Researcher: This site on a tail assembly chaperone from Atopobiaceae is mostly helical, with greasy side chains lying among acidic ones. How can an antibody Fv cover the greasy parts while accommodating the charges?

Target: MARNEKSDFDKLVEEVGTHDHIVIDDGDGNEYTIRYPRAVVRKMESNGTTIDSVQEELAEGTLHGAEQFVKDFVLPGLKSDQPKMTFDEALELWEAIGDKETLISYMSVLFTQGVRAITGNPITESRMKFRLV

Starting Fv: VH: DVQLQESGPSLVKPSQTLSLTCSVTGDSITGEFWSWIRKFPGNRLEYMGYVLFIVFPKYNPSLKSRISITRDTSKNQYYLDLNSVTTEDTATYYCANSNGEYWGQGTLVTVSA VL: DIVLTQSPATLSVTPGNSVSLSCRASQSVDSNLHWYQQKSHESPRLLIKYASTLESGIPSRFSGSGSGTDFTLSINSVETEDFGMYFCQQSYKGRITFGGGTKLEIK

Modelled complex:
Amino acid sequence: MARNEKSDFDKLVEEVGTHDHIVIDDGDGNEYTIRYPRAVVRKMESNGTTIDSVQEELAEGTLHGAEQFVKDFVLPGLKSDQPKMTFDEALELWEAIGDKETLISYMSVLFTQGVRAITGNPITESRMKFRLV
Amino acid sequence: DVQLQESGPSLVKPSQTLSLTCSVTGDSITGEFWSWIRKFPGNRLEYMGYVLFIVFPKYNPSLKSRISITRDTSKNQYYLDLNSVTTEDTATYYCANSNGEYWGQGTLVTVSA
Amino acid sequence: DIVLTQSPATLSVTPGNSVSLSCRASQSVDSNLHWYQQKSHESPRLLIKYASTLESGIPSRFSGSGSGTDFTLSINSVETEDFGMYFCQQSYKGRITFGGGTKLEIK
């Protein structure tokens, strides 16, 4: 049986496209925005947060790892548009979210958009050309 | 109950890509870390890597340039691709959840001209 | 990478006697050290998780101890079904590696 050549990650990157934020509706009339602009990403990186460090926090399998994940990854995304958000508030919001896998996946694509724009090829065709001399 | 089953070729030629499938029944593969491990002749185990969600693969550094672990949630399967194999890649390959609770039965892959 | 060194490589024992198997890590893994048994033609079987927690369904003659860099798997009164390979595995910060194994064989 032939395996699908396009990975789940590639499908996810296409789905996110040029979107730059996530809106969480809590069902009680409140909305929260998660966003990872480059300034936020630079600050997160200066504090040691990378996709690898987030993966390690989740993979630890302990309360400490789970709370560090919220503190290092979730909270900074929320503070972008909710600057007074506390860790305890972010943790409570995070605990209530039902489909965390999809949300984490979207957040990870948003967090990496800046790096992928610099190190990867653009999604749209480029008019820039180069040659060796 | 959760069951894992490896499938794929038992013989691969050098320089080809080794491709294996782990089929999971009894639970969804979402929300869990899913691993590939191999056992060489001589009883040495090597942890090859795992995938969590769609976005967090982690690979043994010795394999980093050659390995890909992916998944397809619609089929409840995850995959190993190991590029540019040599006879040193001859081993029994296992799929497992990362906490080691569930293992497949293993599939022997021989790399030979 | 964190290297796990198991000793001895082979341990010969008469059933009924007790044994201890050693696993030493090249740097601290706190308590993120796990023990597996693998008999011939079988998949690995988790025995001990997080240094000392016995996995459900594993006989109480198995026990684990240690933290940091030095870990021990003990088998009290070895039974004939216990012969086979034993591996330690660490999972510190999700960076999983295996030890080289100890073969437990009949004396």

Modeller: The structures are computed, as is every verdict on binding, and nothing here is measured. Numbering is sequential along each chain. Binder residues carry HC or LC, for heavy or light chain, and all others are the target's. Each mutant is built on the running best and compared with it.

Researcher: What does HC I54->Y do, in CDR-H2?

Modeller: It is predicted to be harmless. The isoleucine rests against target D8 and F9, while tyrosine keeps D8 and trades F9 for L12 and S105. There seems to be room for a ring, but no advantage, so isoleucine stays.

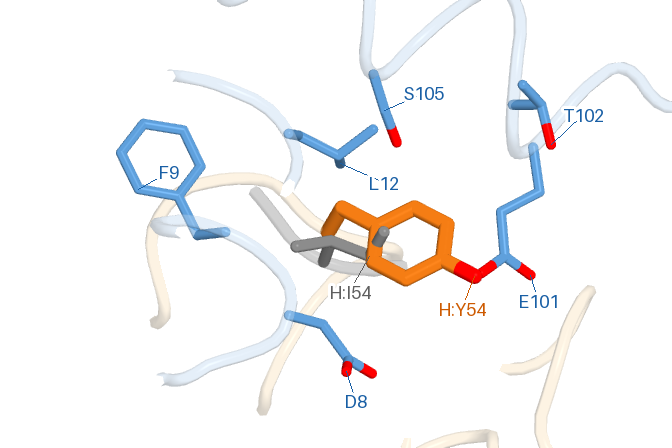
HC I54->Y near target D8, F9, L12 and S105, with the old side chain gray, the new one orange and the target blue. The close-ups each come from a single predicted structure, whose polar contacts are dashed; the text goes by what most predictions agree on, which may be fewer bonds.

Researcher: And HC T30->S in CDR-H1, with HC I54->K and HC F56->M?

Modeller: That mutant is predicted to bind worse. Originally HC T30 touches target E101, and HC F56 lies against I51, V54, Q55 and L58. The mutant has no reliable modelled placement. Losing the ring from that largely nonpolar patch may matter, but the swaps cannot be separated.

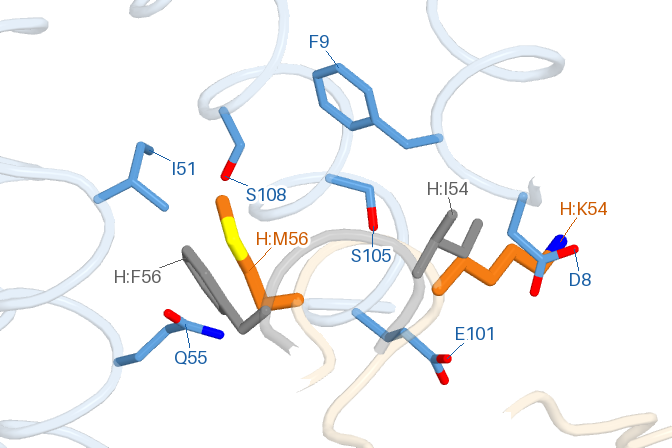
HC F56->M and HC I54->K, with target D8, F9, I51 and Q55.

Researcher: What about HC Y50->I alone?

Modeller: Predicted affinity is lower. The tyrosine in CDR-H2 covers target A59, and with isoleucine the complex cannot be placed confidently. Perhaps a shorter, branched side chain cannot fill the ring's space.

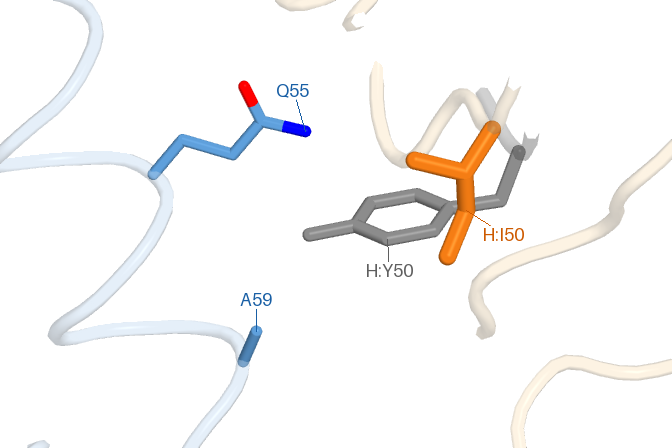
HC Y50->I beside target Q55 and A59.

Researcher: Suppose we combine HC P57->K, HC S98->L in CDR-H3 and LC I96->F in CDR-L3.

Modeller: They come out ahead in the prediction and become the running best. HC K57 keeps proline's backbone hydrogen bond to target Q55. Where the old residues had no stable contact, HC L98 now presses on A59 and LC F96 grazes it. HC F56 gains F69 but loses its backbone bond to Q55. Covering alanine's methyl group plausibly helps, though the credit belongs to the set.

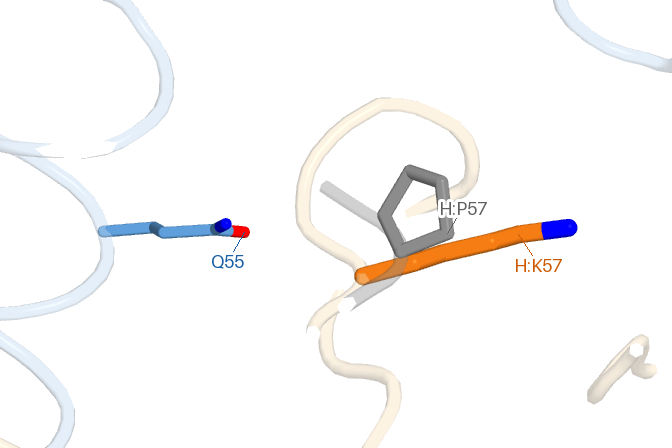
HC P57->K next to target Q55.

Researcher: How about HC N99->F, with LC N32->L in CDR-L1 and LC S91->N in CDR-L3?

Modeller: This set is predicted to improve binding, and all three swaps carry forward. HC F99 lies on target G61, which the asparagine did not engage. LC L32 preserves the contact with E60, and LC N91 hydrogen-bonds to the A59 backbone, where serine only brushed E60. Glycine leaves the main chain exposed, which may suit a flat ring, but no single swap can claim the gain.

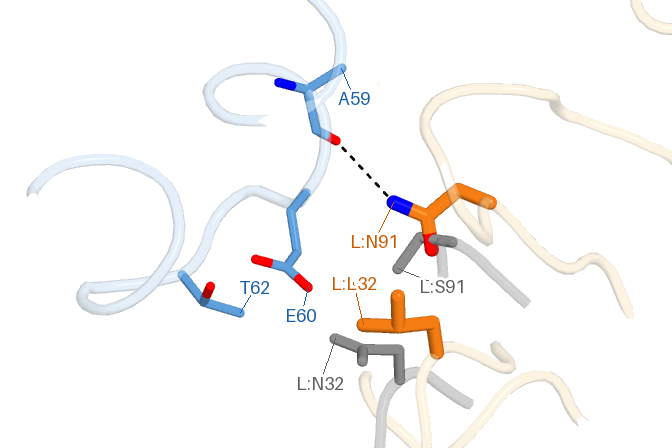
LC N32->L and LC S91->N, with target A59, E60 and T62.

Researcher: What happens with HC I54->K, HC L98->Y and LC L32->Y?

Modeller: The mutant is predicted to bind far worse. HC Y98 still covers target A59, and LC Y32 even adds a hydrogen bond to E60. However, HC K54 keeps L12 while losing D8, and HC F56 loses F69. Lysine forms no salt bridge here, so its charge may be costly beside leucine. Both mutants containing it fall behind, though neither isolates it.

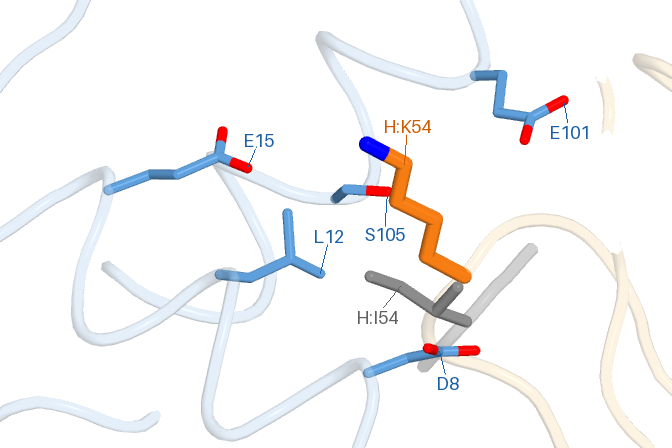
HC I54->K among target D8, L12, E15 and E101.

Researcher: And HC L52->A, HC F56->W and LC F96->L?

Modeller: Predicted affinity is about the same, so the running best stands. HC A52 and LC L96 give up faint contacts with target L58 and A59, respectively. HC W56 retains most of phenylalanine's partners, dropping I51 and adding a hydrogen bond to S108. The patch apparently accepts a larger aromatic, although gains and losses could be cancelling.

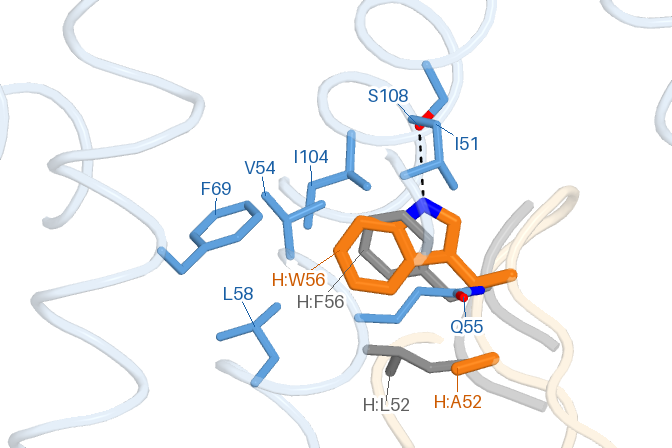
HC F56->W and HC L52->A, with target I51, V54, L58, F69 and S108.

Researcher: Where do HC F53->R, HC V55->T and LC N91->Y leave us?

Modeller: Far behind in the prediction. In the running best, HC F53 sits against target E101 and I104, and HC V55 against F9, S105 and S108. The mutant yields no trustworthy arrangement. Arginine might seem a match for E101, but these swaps make two nonpolar side chains more polar and remove the amide that bonds to A59. Any of that could contribute.

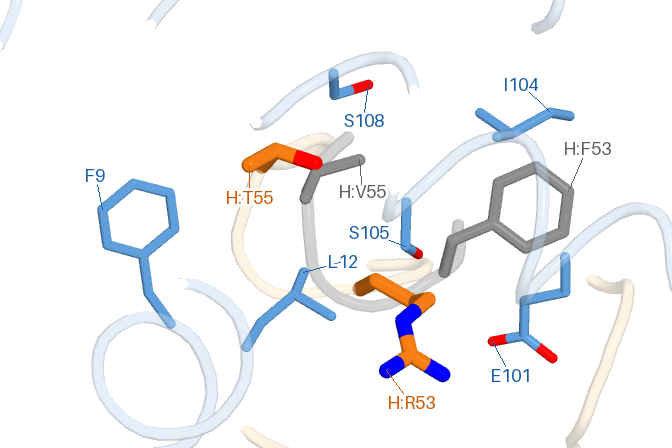
HC V55->T and HC F53->R, with target F9, E101, I104 and S105.

Researcher: What of HC V55->S, HC F99->S and LC L32->Q?

Modeller: Together they are predicted to impair binding. HC S55 only skims valine's partners, HC S99 leaves target G61, and LC Q32 hardly reaches E60. LC N91 also loses its bond to A59. The likely cost is looser packing at several places.

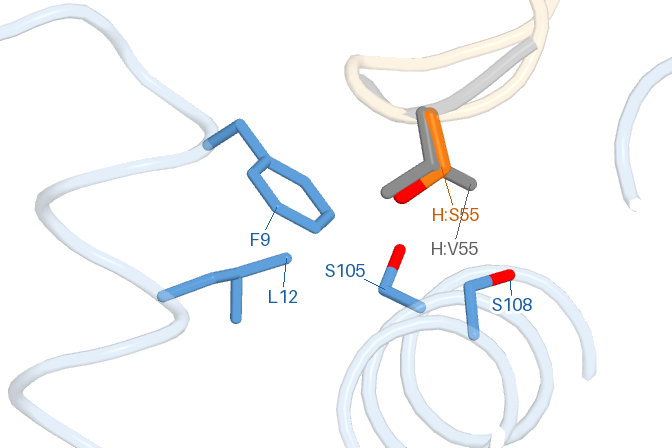
HC V55->S facing target F9, L12, S105 and S108.

Researcher: And HC T30->E, HC F53->D and LC N91->G?

Modeller: Predicted affinity drops. HC E30 puts a negative charge near target E101, where threonine was neutral. HC D53 hydrogen-bonds to S105, but loses I104 and also lies against E101. LC G91 gives up the bond to A59. Repulsion between acids is a reasonable suspect, alongside the lost contacts.

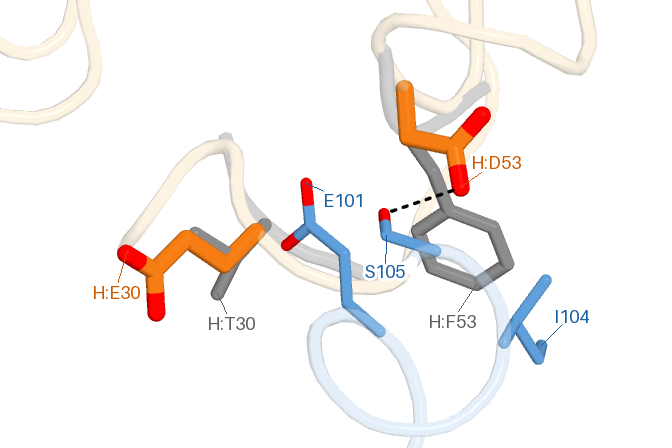
HC F53->D and HC T30->E, with target E101, I104 and S105.

Researcher: What does HC E32->P do, in CDR-H1?

Modeller: It is predicted to be helpful and joins the running best. Glutamate had no lasting contact, whereas proline nestles against target E101. HC Y50, HC L52 and HC K58 gain contact with Q55, while HC F33 withdraws from L58 and A59. This swap stands alone, so it earns the credit. Removing an acid near E101 may explain it, as may stiffening the loop.

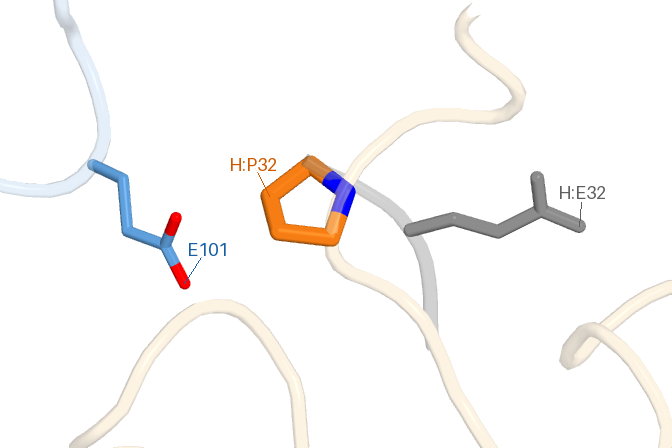
HC E32->P beside target E101.

Researcher: And its neighbour, HC F33->S?

Modeller: The prediction shows no real change. By now the ring only grazes target L58, and serine makes no firm contact. HC Y50 gains a hydrogen bond to Q55, while HC P32 loses E101. The ring seems dispensable here, but the swap is not adopted.

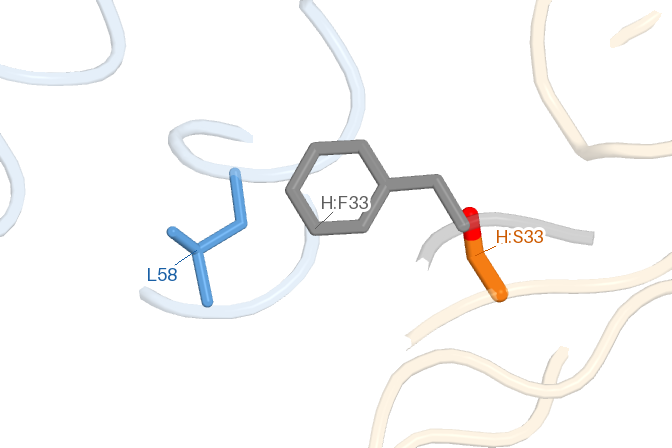
HC F33->S near target L58.

Researcher: How does HC L52->Y fare?

Modeller: It is predicted to be harmful. Leucine fits against target Q55, L58 and A59, whereas tyrosine only brushes L58, E101 and I104. HC P32 loses E101, and HC Y50 and HC K58 lose Q55. Since alanine was tolerated in an earlier combination, excess bulk is a likelier explanation than a strict need for leucine.

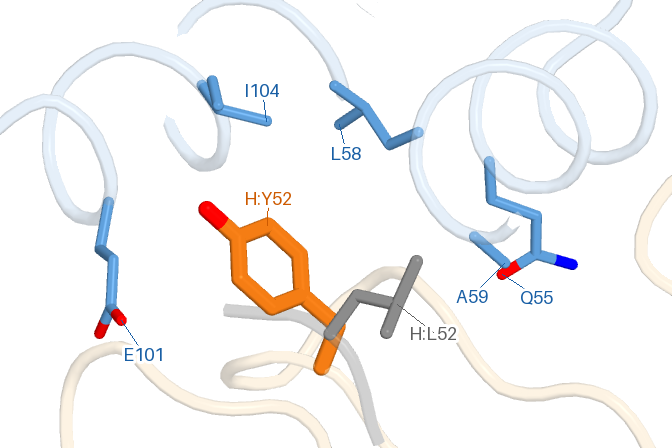
HC L52->Y among target Q55, L58, A59, E101 and I104.

Researcher: What if HC L52->Y comes with HC K58->Y and LC Y92->L?

Modeller: That mutant also comes out behind in the prediction. HC Y52 keeps only target L58, HC Y58 has a weaker hold on Q55 than lysine, and LC L92 picks up just a glancing contact with E60. HC P32 again loses E101. The added swaps do not make up for HC Y52, and their own effects remain unclear.

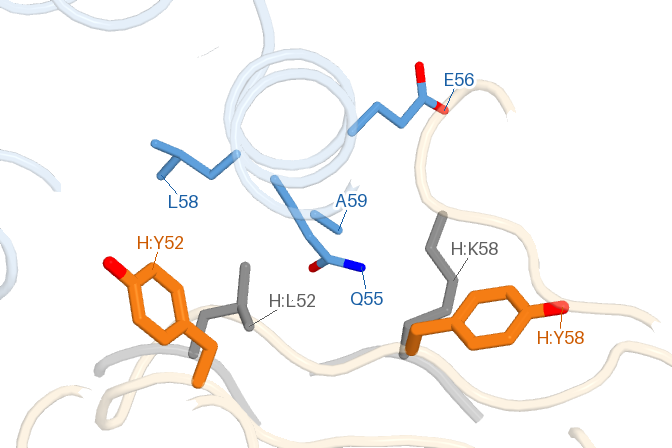
HC L52->Y and HC K58->Y, with target Q55, E56, L58 and A59.

Researcher: And LC E55->L, in CDR-L2?

Modeller: Predicted binding is essentially unchanged, and the swap is left out. Neither side chain engages the target, although HC Y50 and HC K58 lose Q55, a shift the local contacts don't explain. Removing an acid away from the interface seems to offer little.

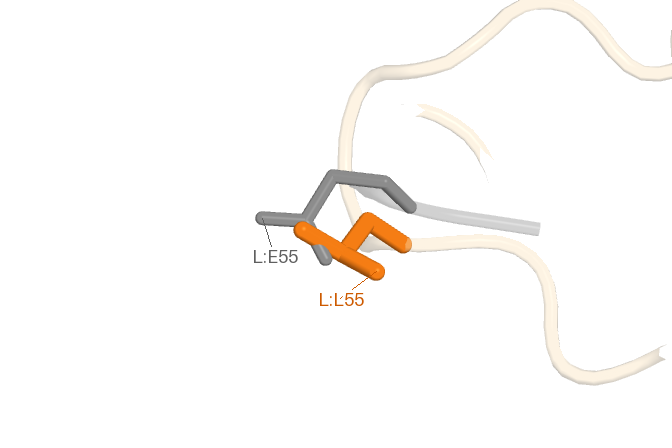
LC E55->L, with no target residue close enough to be drawn.

Researcher: Which design is best overall?

Modeller: The one carrying HC E32->P, HC P57->K, HC S98->L, HC N99->F, LC N32->L, LC S91->N and LC I96->F. It is predicted to bind far better than the start, with moderate confidence in the modelled interface.

Final Fv: VH: DVQLQESGPSLVKPSQTLSLTCSVTGDSITGPFWSWIRKFPGNRLEYMGYVLFIVFKKYNPSLKSRISITRDTSKNQYYLDLNSVTTEDTATYYCANLFGEYWGQGTLVTVSA VL: DIVLTQSPATLSVTPGNSVSLSCRASQSVDSLLHWYQQKSHESPRLLIKYASTLESGIPSRFSGSGSGTDFTLSINSVETEDFGMYFCQQNYKGRFTFGGGTKLEIK

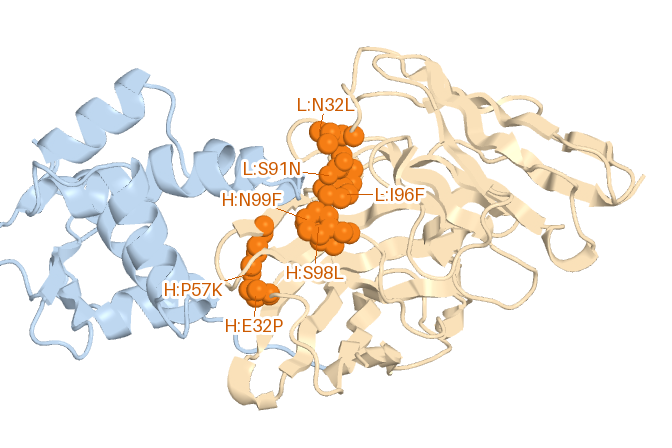
The whole final complex, with the target pale blue, the binder pale orange and side chains that differ from the start as orange spheres.

Researcher: So what does this target want from a binder?

Modeller: The predictions favor a largely nonpolar CDR-H2 against the helices. That means aromatics at HC 50, HC 53 and HC 56, covering target A59, I104 and the patch around V54 and L58. HC 52 suits a modest aliphatic side chain, HC 54 isoleucine or tyrosine, and HC 55 valine.

Around target A59 to G61, they favor HC L98, HC F99 and LC L32 for packing, with LC N91 bonding to the backbone, though that evidence comes from combined swaps. Near E101 they favor proline at HC 32. Positive charge fits where it finds a partner, as HC K57 does with D8 and framework HC R71 with E101 in the final model.

They argue against tyrosine at HC 52 and isoleucine at HC 50. Less certainly, they disfavor acids near E101, charges at HC 53 or HC 54, and small polar side chains at HC 55 or HC 99.